# Antibody recognition of Peptidase Do

The target, from Peptidase Do of an unclassified Candidatus Accumulibacter: MQLEDDTGGQGGVRVLAVTAGSLAERSGLAAGDRLLEVGGRPAITAAAVISLVRAAAPGTWLPLRLRRGETTLEIVIRFPPE

The starting antibody Fv: VH: EVQLVESGGGLVQPGGSLRLSCAASGFDISNQRIHWVRQAPGKGLEWVAYISVLADRTYYADSVKGRFTISADTSKNTAYLQMNSLRAEDTAVYYCARGGDGDGDYLDSYRYFAYWGQGTLVTVSS VL: DIQMTQSPSSLSASVGDRVTITCRASQSIYSDLAWYQQKPGKAPKLLIYSASNLQSGVPSRFSGSRSGTDFTLTISSLQPEDFATYYCQQYDRSPRTFGQGTKVEIK

Computed backbone of the complex, before any changes:
């Protein structure tokens, strides 16, 4: 997924793109989503979200809360085991 | 420009030790997984180990577990592979490698190898 | 461990030919498959990730596809610089495993 900081004052971190066949796609992310929370923490910057993703242990899960249009969704990313 | 440069290869006797270095430039290794992948002469590729400094985790292939130790010095932006109890089957070109920039997907890019060094040869023989 | 079986082991082709290389996983890996090109004396170069996504800077004559556990790398019009060995690699689970390689020789 490609991420962008919020410059419009709406809050969260914007999902610009999701690669076909990717883990993000099969986890339920879509382009246009706005990440509100990652791992129970507010999604403040794209850099902070990327750091949380990069620190995730194999075989663990990362809960996300996101806004899609007017709807708030909760999804879980399950990182492949090592 | 992202670069990885391996060094420390050479000739060593069976049972000996060698330490490889992977000097990184153009990115901070604390934010990336650094992998070692090896290739025996005329053979295919075998993944060896990786370190994630951010996650404080190391992983090893079964063929090297207990003999090899991967580490990093973030102040030097360098990863290391300490190889002990070397065997003839450890003879290979050793590459260090890094995942993609995440332009396509940050969740996947850590698991394939977008950047490679040019390799350093380790020869284990009497 | 997941075994990756490449076919053919080697092939010879002329400039301009369409070349197809296949890789089969011993079990499902979703689309967590990469393709690499390696020239003699050089490090591998990433061509394709997530089965079908072209890495930046890779010529558009390279493409990848998936059908179940069968993965295909296609070179639509072989060029002289495409002489190399090609490897697939699964990254669905540990250990990460490579196919045995396919050597492409120019006639």

The site comprises a nonpolar patch around target residues Leu23, Ala24, Val53 and Ile77, with charges at Arg26, Arg54 and Glu82. Antibody residues carry H: (heavy) or L: (light), target residues have no prefix, and numbering is sequential along each chain. All structures and binding effects here are predictions, not experimental findings.

## 1. H:L107F/H:Y110R/L:S50R

In the third heavy-chain binding loop, CDR-H3, H:Leu107 occupies the nonpolar patch and H:Tyr110 lies against Val53 and Arg54. L:Ser50 grazes Thr19 through Gly21.

The predicted interaction suffers greatly, leaving no reliable pose. Crowding by phenylalanine or repulsion from Arg54 may contribute.

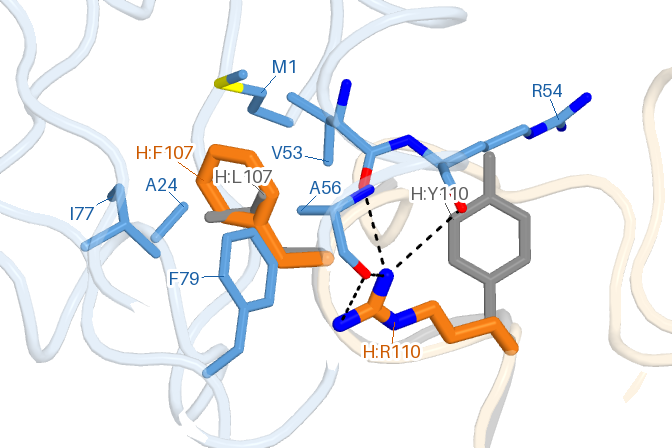
H:L107F/H:Y110R near Val53, Arg54 and Ile77, with old side chains gray, new ones orange and target residues blue. Each close-up shows one of several predicted models, with close polar atoms joined by dashes; the text goes by what most predictions agree on, which may be fewer bonds.

## 2. H:Y59I/L:Y30F

H:Tyr59 in CDR-H2 touches Pro58 and Glu82; L:Tyr30 rests against Arg26.

Predicted affinity is about unchanged, and the starting design stays. Isoleucine loses steady contact while phenylalanine still meets Arg26, suggesting that neither tyrosine is essential.

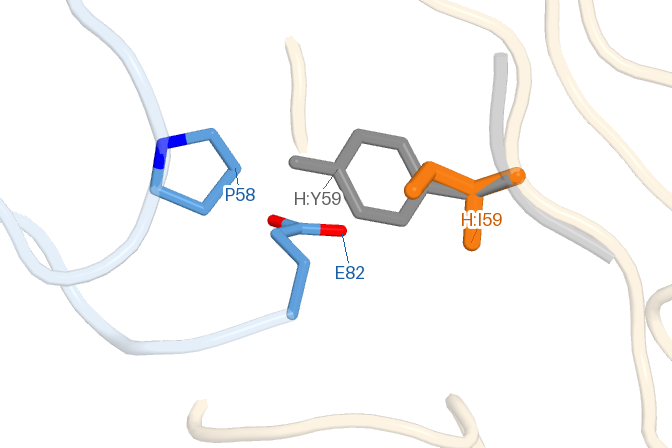
H:Y59I beside Pro58 and Glu82.

## 3. H:Q32Y/H:D105A/L:D92R

All three contacts are marginal: H:Gln32 with Arg54, H:Asp105 with Met1, Thr19 and Ser22, and L:Asp92 with Pro80.

The mutant is predicted to match the running best and is not kept. H:Tyr32 hydrogen-bonds to Arg54 without evident net benefit; the others remain peripheral.

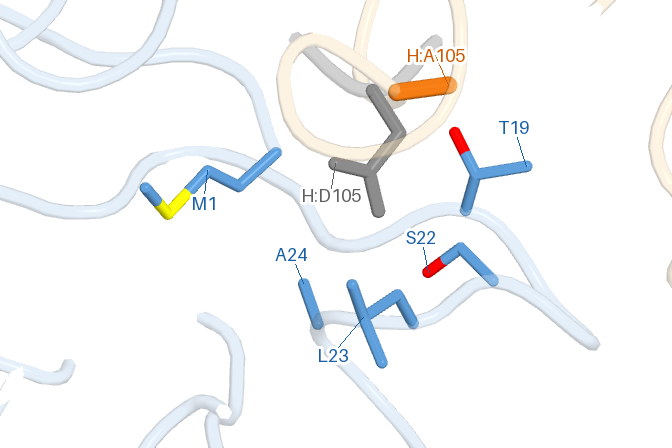
H:D105A near Met1, Thr19 and Ser22.

## 4. H:L54K/H:Y59M/H:D101S/H:Y106F

H:Leu54 contacts Arg54 and Ala55, H:Tyr59 meets Pro58 and Glu82, and H:Asp101 grazes Arg54. In CDR-H3, H:Tyr106 touches Met1 and Ile50.

The modelled interaction benefits, making this the running best. H:Phe106 adds Leu3 and Val53, and H:Lys54 hydrogen-bonds to Ser51. H:Met59 keeps only Glu82, while H:Ser101 disengages. Shedding the hydroxyl at H:106 may suit its nonpolar neighbours, although that effect is not isolated.

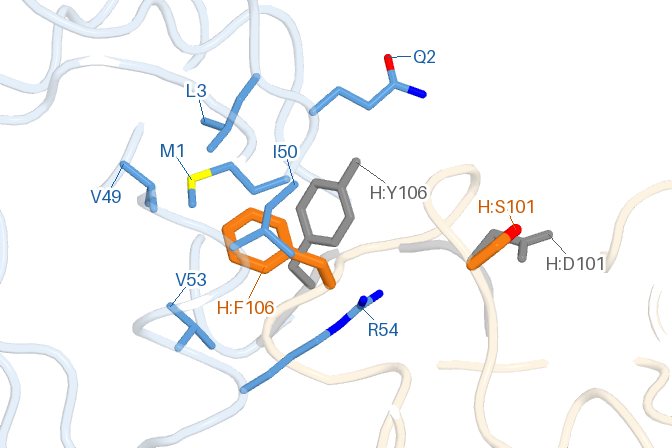
H:Y106F/H:D101S with Leu3, Ile50, Val53 and Arg54.

## 5. H:F106Y/L:S31N

H:Phe106 sits against Met1, Leu3, Ile50 and Val53; L:Ser31 touches Gly21.

Predicted affinity falls below the running best. Asparagine retains Gly21, but tyrosine loses Leu3 and Val53, supporting the inference that a hydroxyl fits poorly here.

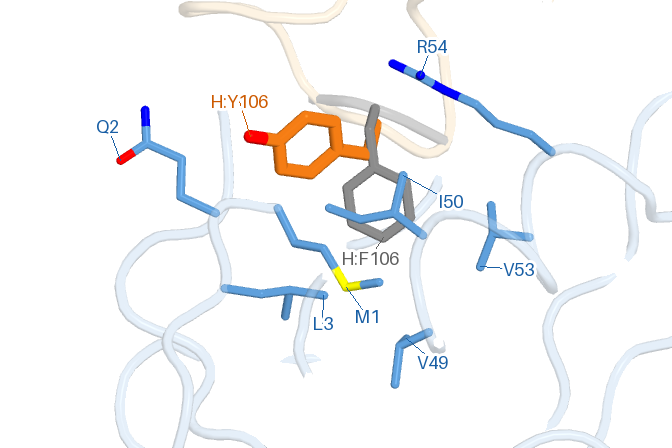
H:F106Y with Met1, Leu3, Ile50 and Val53.

## 6. H:N31Y/H:L107P/L:D32S

The H:Asn31 backbone hydrogen-bonds to Arg54, H:Leu107 covers the nonpolar patch, and L:Asp32 forms a salt bridge with Arg26.

The mutant is predicted to fall far short of the running best and cannot be placed confidently. Proline may distort CDR-H3, and serine cannot balance Arg26's charge.

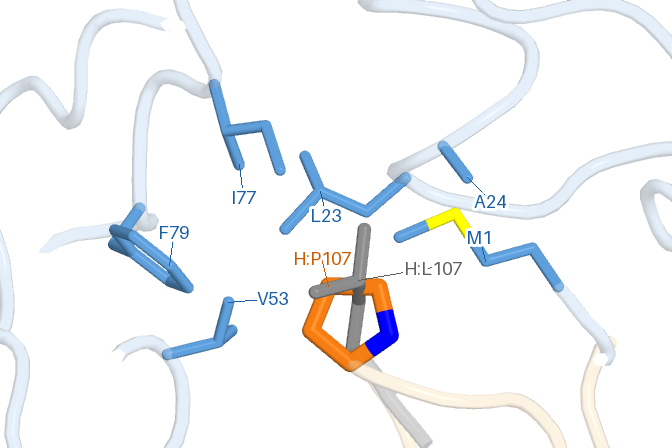
H:L107P near Leu23, Val53, Ile77 and Phe79.

## 7. H:R57L/H:G104M/L:D32Y/L:N53Q

H:Arg57 contacts Ala57 and Pro58, H:Gly104 grazes Met1, and L:Asp32 pairs with Arg26. L:Asn53 touches Thr19 and hydrogen-bonds to the Ala20 backbone.

The computed interaction suffers. Methionine gains packing and backbone hydrogen bonds, but the Ala57 contact and Ala20 bond disappear, and tyrosine offers Arg26 a hydrogen bond instead of a salt bridge. These and other losses probably outweigh the gains.

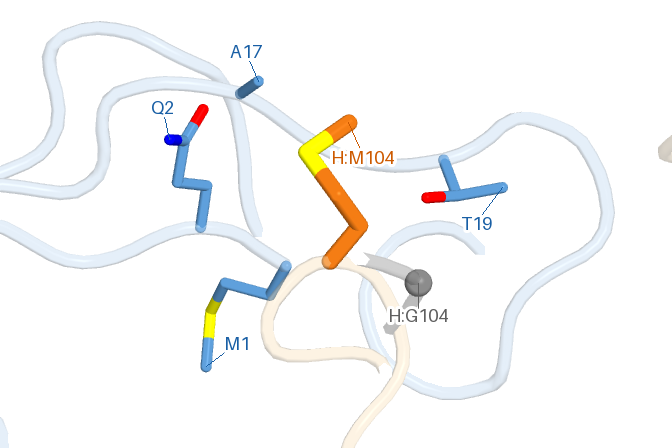
H:G104M with Met1, Gln2, Ala17 and Thr19.

## 8. H:D108E/L:S31R

H:Asp108 in CDR-H3 lies against Ser22 and hydrogen-bonds to the Leu23 backbone; L:Ser31 adjoins Gly21.

Predicted affinity drops sharply, with no dependable pose. Aspartate seems suited to capping the helix that begins at Leu23, where glutamate may overreach. Arginine could also crowd Gly21.

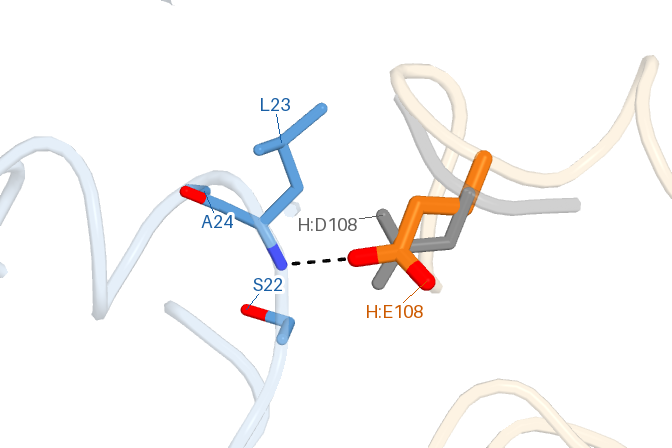
H:D108E beside Ser22, Leu23 and Ala24.

## 9. H:R57S/H:F106V/L:S94G

H:Arg57 meets Ala57 and Pro58, H:Phe106 sits among nonpolar residues, and L:Ser94 hydrogen-bonds to Glu82.

The mutant is expected to match the running best, which stays. Serine only grazes Pro58, and glycine makes a backbone hydrogen bond with Pro81. Valine keeps phenylalanine's partners and adds a backbone bond to Met1, suggesting that the ring is dispensable.

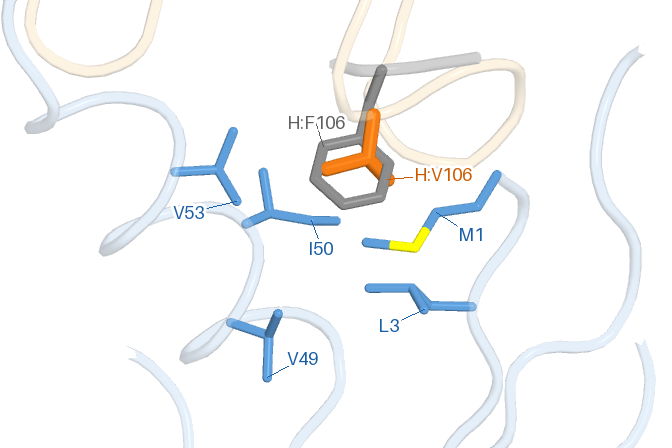
H:F106V with Met1, Leu3, Ile50 and Val53.

## 10. H:M59Q/H:F106G/L:S94D

H:Met59 and L:Ser94 both contact Glu82, while H:Phe106 spans Met1, Leu3, Ile50 and Val53.

The predicted interaction weakens. Glutamine hydrogen-bonds to Glu82, but H:Arg33 loses its salt bridge there, and glycine surrenders most packing. Lost nonpolar contact and repulsion between L:Asp94 and Glu82 are both plausible causes.

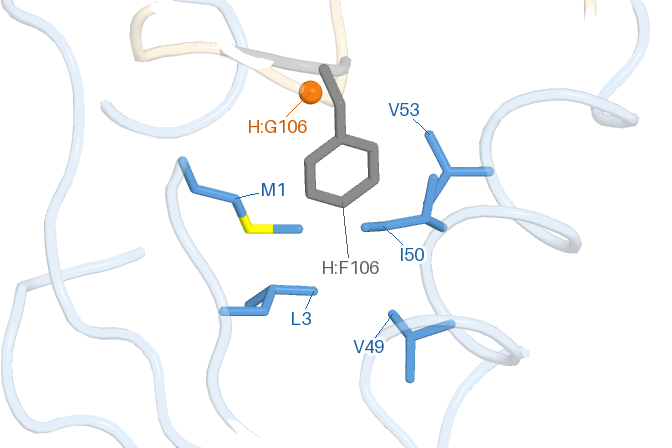
H:F106G with Met1, Leu3, Ile50 and Val53.

## 11. H:R111S/L:Y30F/L:N53S/L:D92E

H:Arg111 touches Pro80 near the like-charged Arg26. L:Tyr30 contacts Arg26, L:Asn53 bonds to Ala20, and L:Asp92 skims Arg26, Pro80 and Pro81.

Computed affinity is greatly diminished, and the pose is uncertain. Shortening H:Arg111 and L:Asn53 may cost more than any relief of repulsion returns.

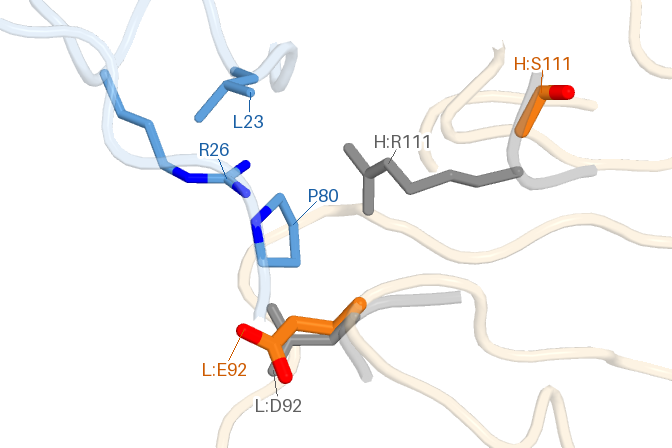
L:D92E/H:R111S near Leu23, Arg26 and Pro80, with the mutant overlaid on the earlier design's pose.

## 12. H:N31L/H:D108P/L:D32T/L:R96K

H:Asn31 and H:Asp108 hydrogen-bond to Arg54 and Leu23 respectively; L:Asp32 and L:Arg96 form salt bridges with Arg26 and Glu82.

The mutant is predicted to underperform the running best severely, with no trustworthy pose. Removing both aspartates may undo the polar anchoring around Leu23 and Arg26.

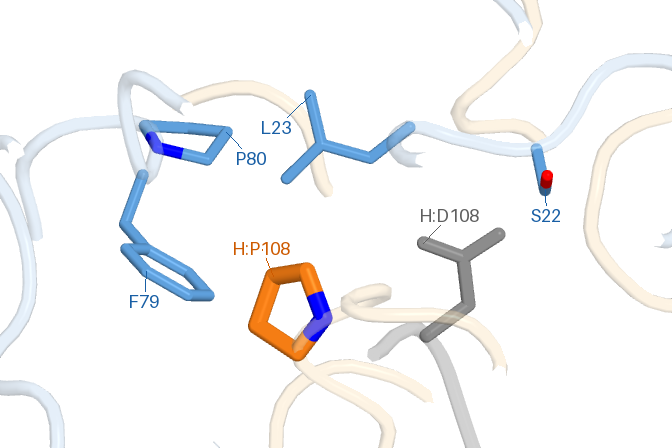
H:D108P near Ser22, Leu23, Phe79 and Pro80.

## 13. H:S52L/L:P95R

H:Ser52 in CDR-H2 only brushes Arg54; L:Pro95 in CDR-L3 has no lasting contact.

The modelled interaction benefits greatly, and this becomes the running best. Leucine packs against Ala55, while arginine just reaches Glu82. H:Arg33 exchanges its Glu82 salt bridge for hydrogen bonds to the Arg54 and Ala56 backbones, and H:Arg57 bonds to the Ala55 backbone. This rearrangement may matter as much as either new side chain's own contacts.

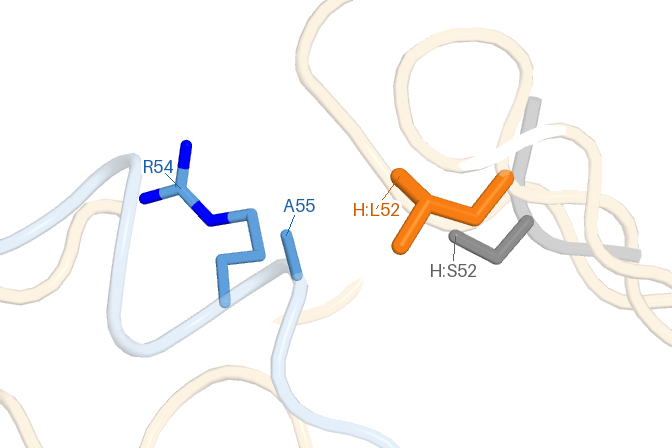
H:S52L beside Arg54 and Ala55.

## 14. H:D105Y/H:Y110F

H:Asp105 now rests against Thr19, and H:Tyr110 against Arg54.

Predicted affinity falls far below the running best. H:Tyr105 leaves Thr19 and merely grazes Met1 and Gln2, H:Gly104 loses its backbone bond to Gln2, and phenylalanine retains Arg54. Bulk at H:105 may displace the loop, though the contacts hardly explain so large a loss.

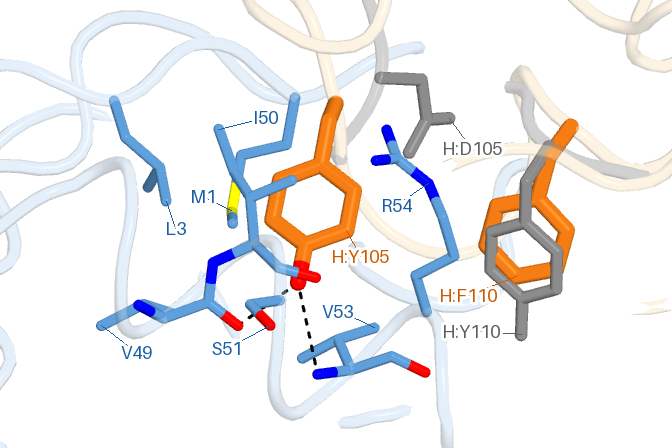
H:D105Y/H:Y110F with Met1, Val53 and Arg54.

## 15. L:S31A/L:D92S

L:Ser31 contacts Gly21; L:Asp92 lightly touches Arg26, Pro80 and Pro81.

The mutant matches the running best in the prediction and is set aside. Alanine keeps Gly21 and serine remains marginal, suggesting that neither original polar group contributes much.

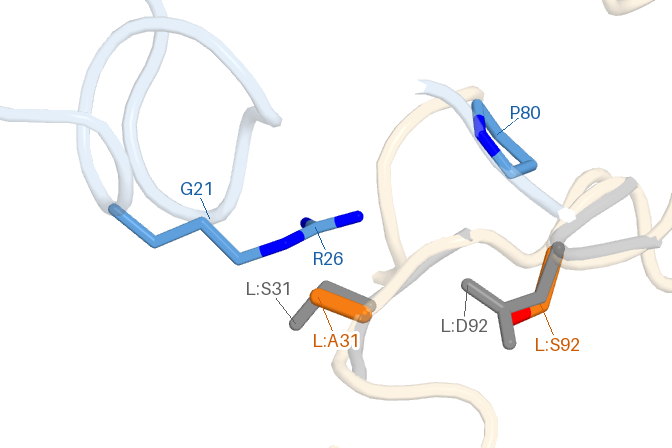
L:D92S/L:S31A with Gly21, Arg26 and Pro80.

## 16. H:M59Y/H:S101D/H:L107I

H:Met59 touches Glu82, H:Ser101 skims Ile50 and Arg54, and H:Leu107 contacts the nonpolar patch, including Phe79.

The predicted interaction benefits, giving a new running best. Tyrosine regains Pro58, H:Asp101 grazes Gln2, and isoleucine keeps the patch except Phe79. H:Asp105 gains Val18 packing and hydrogen bonds to Thr19, so the loop may be better seated.

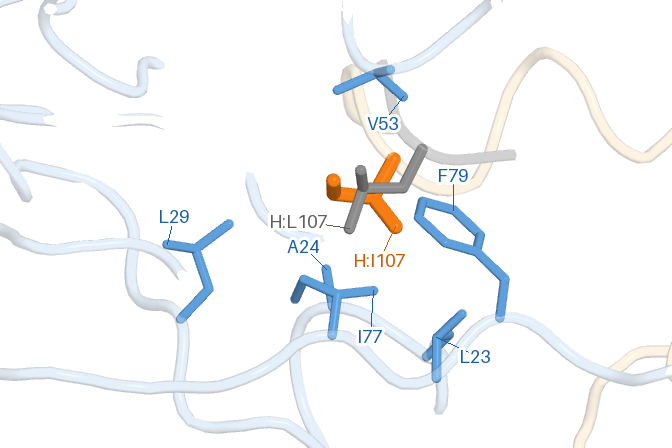
H:L107I among Leu23, Ala24, Val53, Ile77 and Phe79.

## What the target favors

The best design overall carries H:S52L/H:L54K/H:Y106F/H:L107I/L:P95R and is predicted to bind far better than the start.

Its sequence: VH: EVQLVESGGGLVQPGGSLRLSCAASGFDISNQRIHWVRQAPGKGLEWVAYILVKADRTYYADSVKGRFTISADTSKNTAYLQMNSLRAEDTAVYYCARGGDGDGDFIDSYRYFAYWGQGTLVTVSS VL: DIQMTQSPSSLSASVGDRVTITCRASQSIYSDLAWYQQKPGKAPKLLIYSASNLQSGVPSRFSGSRSGTDFTLTISSLQPEDFATYYCQQYDRSRRTFGQGTKVEIK

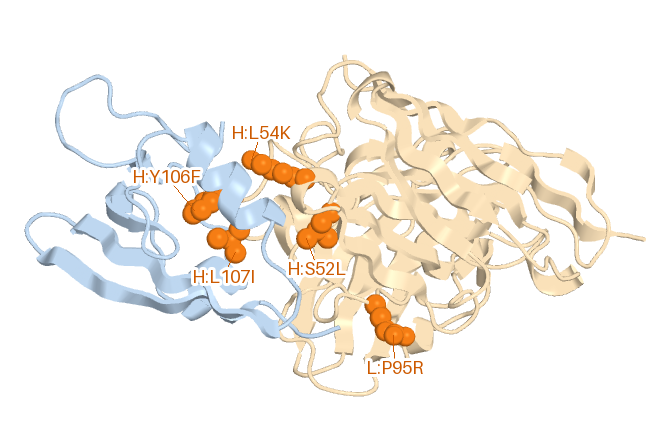
The final complex, with the target pale blue, the binder pale orange and side chains differing from the start as orange spheres.

Because mutations always come in groups, individual preferences are inferences. The predictions favor a nonpolar CDR-H3 core: phenylalanine or valine at H:106, against Leu3 and Val53, and isoleucine or leucine at H:107, against Leu23, Ala24, Val53 and Ile77.

Around it, they favor aspartates at H:105 and H:108 for hydrogen bonds between Thr19 and Ala24, L:Asn53 beside Ala20, and L:Asp32 opposite Arg26. H:Tyr110 and H:Arg111 appear worth retaining against Arg54 and Pro80. H:Leu52 and L:Arg95 are favored together, the former covering Ala55 and the latter ultimately forming a salt bridge with Glu82.

The predictions disfavor mutants with tyrosine or glycine at H:106, phenylalanine or proline at H:107, glutamate or proline at H:108, tyrosine at H:105, a neutral L:32, or an acidic L:94 facing Glu82.